# Variants of a nanobody designed against an autoinducer-binding protein

## The starting interface

The starting design was a 123-residue nanobody (VHH), modelled with all three complementarity-determining regions (CDRs) against an autoinducer-binding protein from Hyphomicrobiales. All structures and binding outcomes described here were computed, not measured.

Target sequence: MSSNKLRDSLNHTIRFIHDLDRARNLKDISTQVLRHLSQIGAEHVIATSIPRLGTTGRQQLSHVLFQDIPQEWISRYSTRGYAFVDPTIRRMMSGTAPFYWNELDPDIKDDPAARRVMEEAGEFNLKTGFSSSLLTLDGQSVAFSLSGRQLSNDPEMRGMLTLIASYAIGRAIALNQEATTSEQGKMVSLSAREREALQWASEGKADWEIGEVMNISEHGADKHLRSVRSKLGASNRTHAVAEAIRRGLIA

Starting nanobody: EVQLVESGGGLVQAGGSLRLSCAASGFSSSEYVMGWYRQAPGKQRVVVASINTFGAAAYSNSVKGRFTISRDNAKNTVYLQMNSLKPEDTAVYYCAKPKGGYFDPFSDDADYWGQGTQVTVSS

This is the structural model for those sequences.
Amino acid sequence: MSSNKLRDSLNHTIRFIHDLDRARNLKDISTQVLRHLSQIGAEHVIATSIPRLGTTGRQQLSHVLFQDIPQEWISRYSTRGYAFVDPTIRRMMSGTAPFYWNELDPDIKDDPAARRVMEEAGEFNLKTGFSSSLLTLDGQSVAFSLSGRQLSNDPEMRGMLTLIASYAIGRAIALNQEATTSEQGKMVSLSAREREALQWASEGKADWEIGEVMNISEHGADKHLRSVRSKLGASNRTHAVAEAIRRGLIA
Amino acid sequence: EVQLVESGGGLVQAGGSLRLSCAASGFSSSEYVMGWYRQAPGKQRVVVASINTFGAAAYSNSVKGRFTISRDNAKNTVYLQMNSLKPEDTAVYYCAKPKGGYFDPFSDDADYWGQGTQVTVSS
């Protein structure tokens, strides 16, 4: 790659990251992805979580993080259960390496159902594409697909598209977590002393150690931690620490 | 008017078999994903099996290898063959036309639900 091409690719990626940091909702994310990648033929984007194997109920449902996909295609895809036979899903579930859709040809050569899904996607200008998956910190996979009639499949762009996908997904997760944390934070108010005591407890300190660090009695440390357990509805200290971390009340 | 009518439930001893049927009317089920769900007392309704328009099926881990979903498009009917039944399989079983999801062959939500049929597995 020439140094001018590398510099242009880096500058484009930096500008994209900057614009995404200002995103205020999930629609902004899909809009910015398509705006920055339109010159390479990007017309459609979708990112959705994939249920973990072995989960049941609502934890199993896919969750669309952001999308700009023709509604008629989403409806057909869902109605006919195309996820069962979609070769992009099969490739993403077998590994995390990003791929252009033309790399699927050996996988679908003898699979009429998979070929039909890809042909029907083409009716909606999803003829060519790029897909990547990411594993989140809680162990869920997120699928990202970028598509269009003539999406560029330049191998040198693979790294940039992977970075864009990763950052867009991360931003979407952060926006969702900010909303959830704000809601939960408004319902629970820990005092500064309670939060400090809980932080030390999360690091494995006993009440007498917490008392020494905070310059209070062992009994005072215990009182703060009992108050935290009550406020969080926790059955024990370990439960309170785990719950507080989940709610973002401590680091 | 869309209707889904389940039949074939009942009381059966552990290790036994039952075959549930779901007769669809008011739409052609052959054009949609169809599914079987169950709801045990005090639990959420969860997917058991689903079948797409190509005949590809997916199963929850708890029933895989024991249950088989199938469809007869000429009769507009979906079946659930339940073998090697366990007391844990005791539930109300519902036929449904699920909403589906992108990248997800399972869904807990549906456009239409049947009335349900009780399956009770005695020890």

Residues are numbered sequentially along each chain, not by an antibody scheme. In CDR1, Tyr32 and Val33 met target Thr79 and Arg80. In CDR2, Asn52 and Thr53 hydrogen-bonded to the target backbone at Gly81 and Arg80, respectively. Binder Asn52, Ala56 and Ala58 gathered around target Phe84, while binder Phe54 lay against target Tyr82, Val85, Ala113 and Arg116.

In CDR3, Tyr102 rested on target Ile46 and Tyr77 and hydrogen-bonded to target Trp73. Its neighbour Phe103 contacted target Thr48, Ile89 and Ala143. Binder Asp104 touched target Pro51 and Ser62, and binder Pro105 reached target Phe84.

## CDR3 at the target's helices and strands

Step 1 introduced Gly100Gln + Phe103Tyr, and predicted affinity rose over that of the start. Binder Gly100 had only grazed target Ser78, whereas glutamine settled against it. Binder Tyr103 kept the phenylalanine's contacts, added target Tyr77 and Met92, and hydrogen-bonded to target Ser145. A hydroxyl-bearing ring plausibly suited this largely nonpolar site with a serine in reach, although the gain could not be assigned to either edit alone. The variant became the running best.

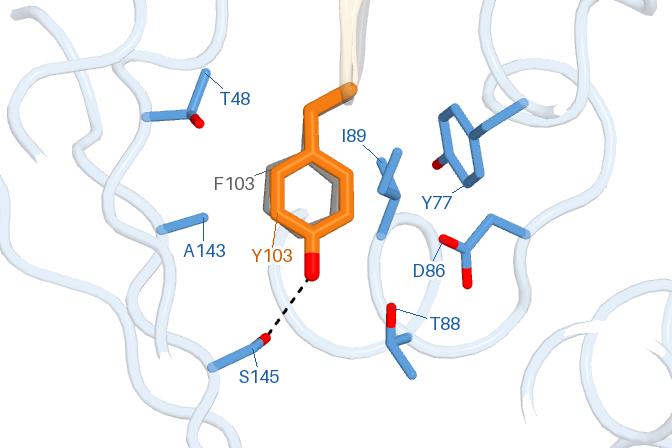
Phe103Tyr is shown with the old side chain in gray, the new one in orange and target residues, including Thr48, Ile89, Ala143 and Ser145, in blue. These views use one predicted model apiece and draw its polar contacts as dashes; a bond that most other predictions lack is treated as absent in the text.

## The target surface from Trp73 to Val85

In step 2, Ala56Val left predicted affinity essentially unchanged. In the running best, the alanine made only glancing contact with target Phe84 and Val85. Valine sat more fully against Val85, and binder Thr53 gained a backbone-to-backbone hydrogen bond with target Arg80. These additions brought no evident benefit, and Ala56 was retained.

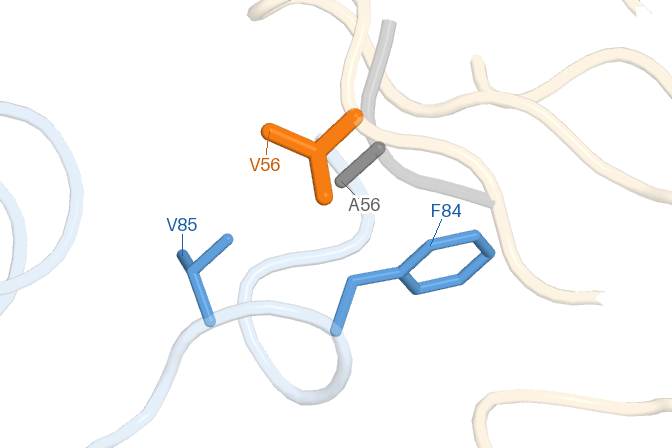
Ala56Val is shown beside target Phe84 and Val85.

Val33Ile + Tyr102Ile, in step 3, was predicted to impair binding. Binder Ile33 kept the valine's contact with target Phe84 and added Gly81. Binder Ile102 still touched target Ile74 and Tyr77, but lost Ile46, Ile69 and Trp73, including the hydrogen bond to Trp73. Binder Tyr103 also lost its bond to target Ser145, although binder Asp108 gained one to the backbone of target Gly57. Removing the aromatic ring and its hydroxyl was a likely cause, but the two edits were not separated. Neither was kept.

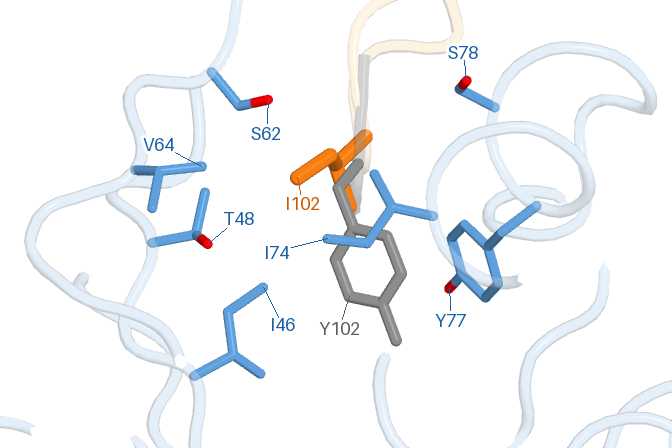
Tyr102Ile is shown among target residues including Ile46, Ile74 and Tyr77.

With Asn52Tyr in step 4, predicted affinity fell sharply. The asparagine had fitted against target Gly81 and Phe84 while hydrogen-bonding to the Gly81 backbone. The variant could not be placed reliably on the target, so its contacts were unknown. A bulky ring may have been unable to occupy that space or replace the amide's bond. The running best stood.

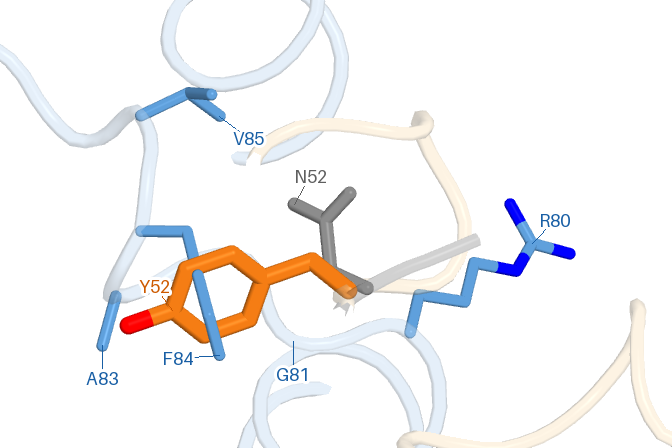
Asn52Tyr is laid onto the earlier design's pose beside target Arg80, Gly81, Ala83, Phe84 and Val85.

Step 5, Ala58Leu, was predicted to improve binding greatly. Both side chains contacted target Phe84, so the edit supplied no new partner, but the longer leucine probably covered more of the hydrophobic ring. Elsewhere, the backbone of binder Gln100 gained a hydrogen bond to target Ser78. Binder Tyr103 traded contacts with target Thr48 and Tyr77 for packing against Ser145, and binder Phe54 lost target Arg116. Leu58 was carried forward.

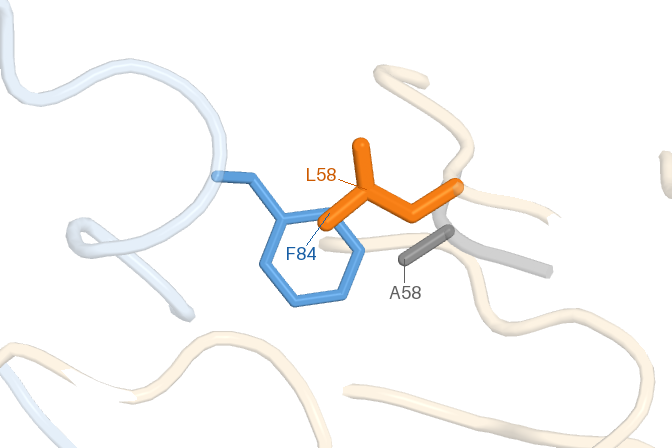
Ala58Leu is shown next to target Phe84.

Step 6 combined Asn52Trp + Phe54Tyr, and predicted affinity fell far below that of the running best. Beforehand, binder Asn52 had bonded to the backbone of target Gly81, and binder Phe54 had lain against target Tyr82, Val85 and Ala113. The variant yielded no trustworthy binding geometry. As in step 4, crowding by a large ring at position 52 was a reasonable inference, while the effect of Tyr54 remained unresolved. Both edits were dropped.

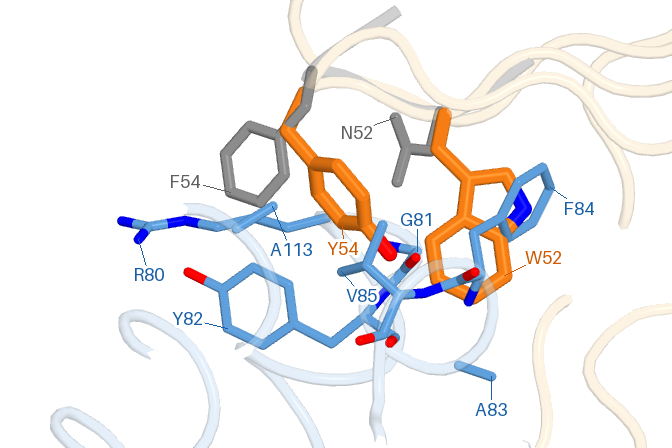
Asn52Trp + Phe54Tyr is laid onto the earlier design's pose near target Gly81, Tyr82, Phe84, Val85 and Ala113.

## CDR3 around target His63, Trp73 and Ser78

In step 7, Tyr102His + Asp109Pro was predicted to impair binding. Binder Tyr102 had engaged target Ile46, Trp73 and Tyr77, whereas histidine merely brushed Ser78. Binder Asp109 had touched target Leu61, but proline found no consistent partner. The nanobody shifted, separating its Gln100 from target Ser78 and its Tyr103 from target Ile89. Either the smaller, more polar ring or proline's restriction of the loop could have been responsible, and neither edit was retained.

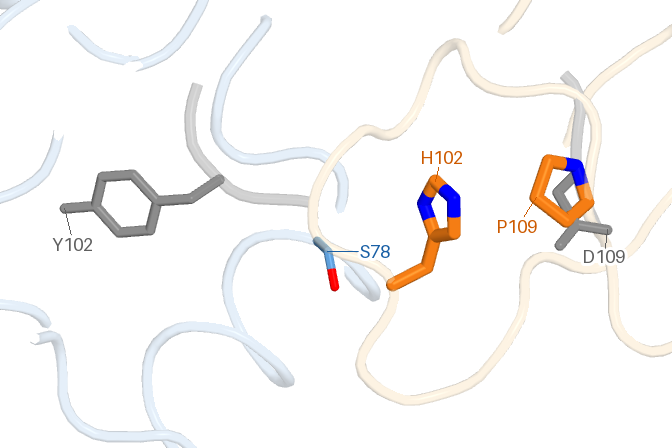
Tyr102His + Asp109Pro is shown with target Ser78, with the old binder laid onto the new pose.

Asp104Gln followed in step 8, and predicted affinity rose. The aspartate had contacted target Ile50 and Ser62, hydrogen-bonded to Ser62 and formed a salt bridge with target Arg58. Glutamine gave these up and lay against target His63. Meanwhile, the backbone of binder Tyr102 gained a hydrogen bond to His63, and binder Pro105 reached target Met93. The neutral amide may have let the loop seat better, outweighing the lost salt bridge. Gln104 joined the running best.

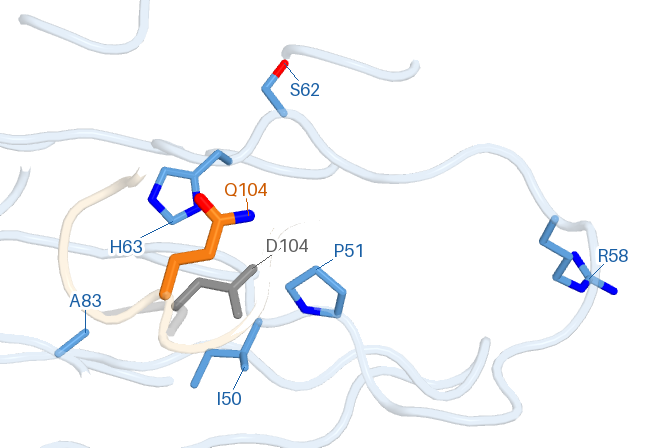
Asp104Gln is shown among target residues including Ile50, Arg58, Ser62 and His63.

Step 9 made the edit Gln100Asp, and predicted affinity fell steeply. Aspartate still touched target Ser78, but the backbone hydrogen bond to it disappeared. Binder Tyr32, Tyr103 and Pro105 lost contact with target Thr79, Thr88 and Met93, respectively, although binder Gln104 gained hydrogen bonds to target Ser49 and His63. A short, charged side chain is costly to remove from water and may have unsettled the loop here. Gln100 was kept.

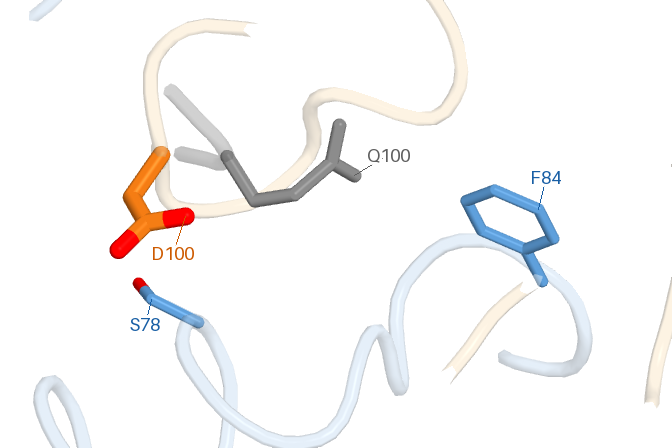
Gln100Asp is shown with target Ser78 and Phe84.

Tyr102Thr, in step 10, was predicted to impair binding severely. The tyrosine had spanned target Ile46, Trp73, Ile74 and Tyr77, with hydrogen bonds to Trp73 and, through its backbone, His63. Threonine retained only the Ile46 contact. Binder Tyr103 also exchanged its packing against target Thr88, Met92 and Ser145 for Ile46 and Thr48. A hydroxyl on so short a side chain apparently could not substitute for the ring's reach, and the edit was discarded.

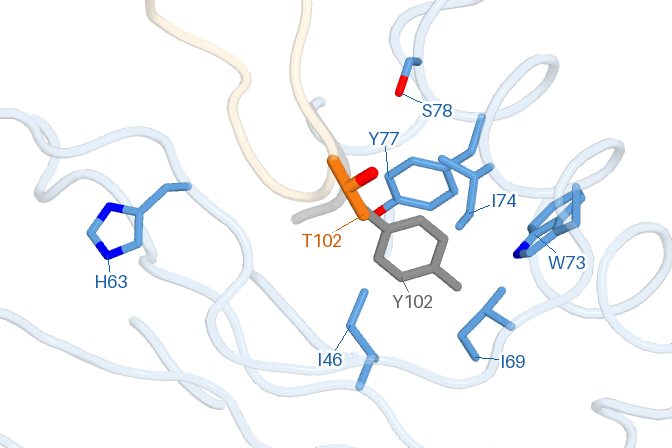
Tyr102Thr is shown among target residues including Ile46, His63, Trp73, Ile74 and Tyr77.

Step 11 tested Tyr102Asn, which produced a large fall in predicted affinity. Asparagine touched target Val64 and Ile74 and bonded through its backbone to target Ser62, but the tyrosine's other contacts were gone. The pose moved, and binder Tyr103 lost target Thr88, Ile89 and Met92. This suggested that the ring at position 102 helped to seat its neighbour as well as covering nonpolar surface. The running best was unchanged.

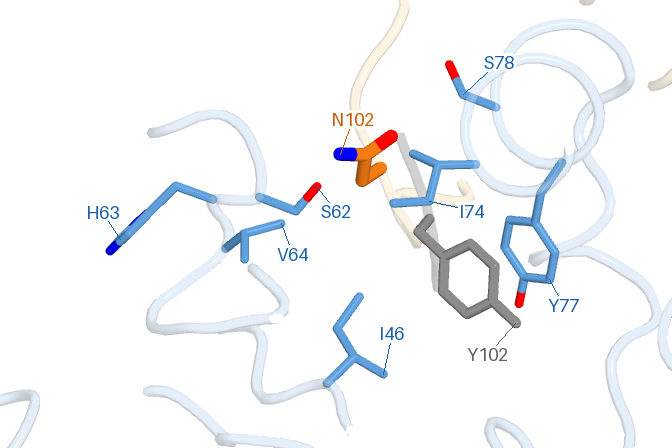
Tyr102Asn is shown among target residues including Ser62, Val64, Ile74 and Tyr77.

With Gln100Met in step 12, predicted affinity stayed about level. Methionine kept the contact with target Ser78 but not the backbone hydrogen bond. Because Asp100 had lacked the same bond, its penalty more likely arose from charge or shorter reach than from that loss. The running best retained Gln100.

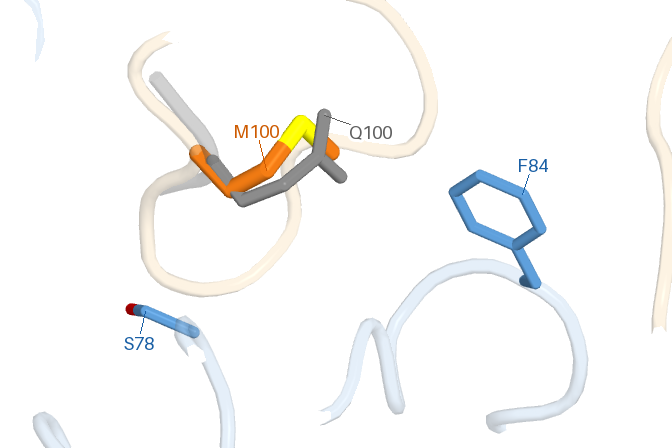
Gln100Met is shown with target Ser78 and Phe84.

In step 13, Tyr102Ser was predicted to impair binding greatly. Serine replaced all of the tyrosine's contacts with a backbone hydrogen bond to target Ser78. The nanobody shifted, and its Tyr103 again lost target Thr88, Ile89 and Met92. New contacts from binder Phe54 to target Ala113 and Arg116, and from binder Gln100 to target Thr79, did not compensate. Serine was presumably too small and polar to anchor the loop, and it was not carried forward.

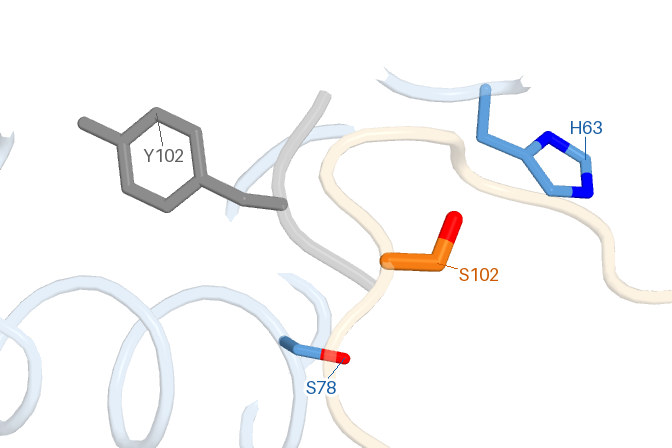
Tyr102Ser is shown with target His63 and Ser78, with the old binder laid onto the new pose.

Step 14 paired Glu31Asp + Gln104Arg and made no appreciable difference to predicted affinity. Binder residue 31 only skimmed target Thr79 with either side chain. Binder Arg104 kept the contact with target His63, added Pro51 and hydrogen-bonded to the backbone of target Ser49. The site thus seemed to accommodate a long, positive side chain, although offsetting effects of the two edits could not be excluded. Neither was adopted.

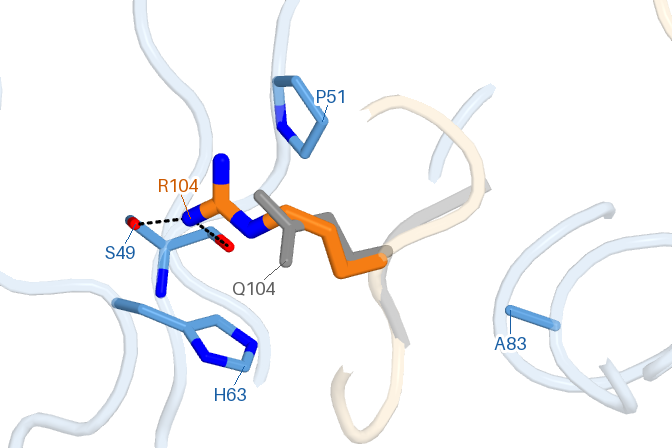
Gln104Arg is shown with target Ser49, Pro51, His63 and Ala83.

## The interface as a whole

The best design of the series was that of step 8, carrying Ala58Leu + Gly100Gln + Phe103Tyr + Asp104Gln. Its interface was modelled with confidence, and its predicted affinity was far above that of the start.

Best design: EVQLVESGGGLVQAGGSLRLSCAASGFSSSEYVMGWYRQAPGKQRVVVASINTFGAALYSNSVKGRFTISRDNAKNTVYLQMNSLKPEDTAVYYCAKPKQGYYQPFSDDADYWGQGTQVTVSS

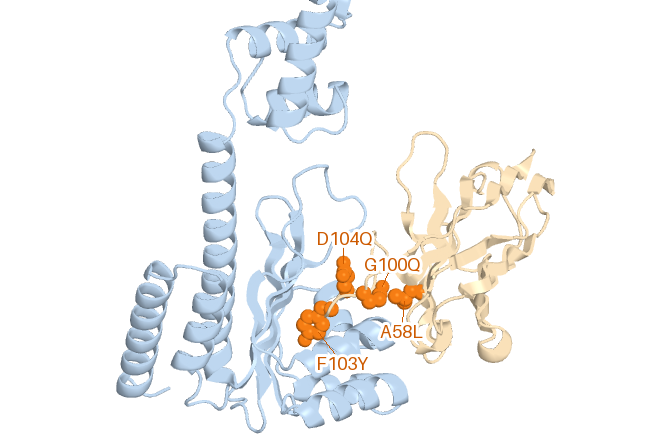
The whole complex is shown with the target in pale blue, the binder in pale orange and the side chains that differ from the start as orange spheres.

The predictions favored a binder that gripped target Phe84 and its neighbours with CDR2 while setting adjacent CDR3 tyrosines against the target's helices and strands. In CDR2, they preferred leucine to alanine at position 58, beside Phe84, and the compact Asn52, bonded to the backbone of target Gly81. Enlarging binder Ala56 to valine offered no advantage.

In CDR3, they favored tyrosine at position 102, covering target Ile46, Ile74 and Tyr77 and bonding to Trp73. Tyrosine also appeared to suit position 103, where it reached target Ser145, although it was only introduced together with Gln100. Position 100 accepted the long, uncharged glutamine or methionine. At position 104, glutamine was preferred to aspartate, and arginine seemed to be tolerated.

The predictions argued against large aromatic rings at binder position 52, aspartate at 100 or 104, and smaller side chains in place of Tyr102.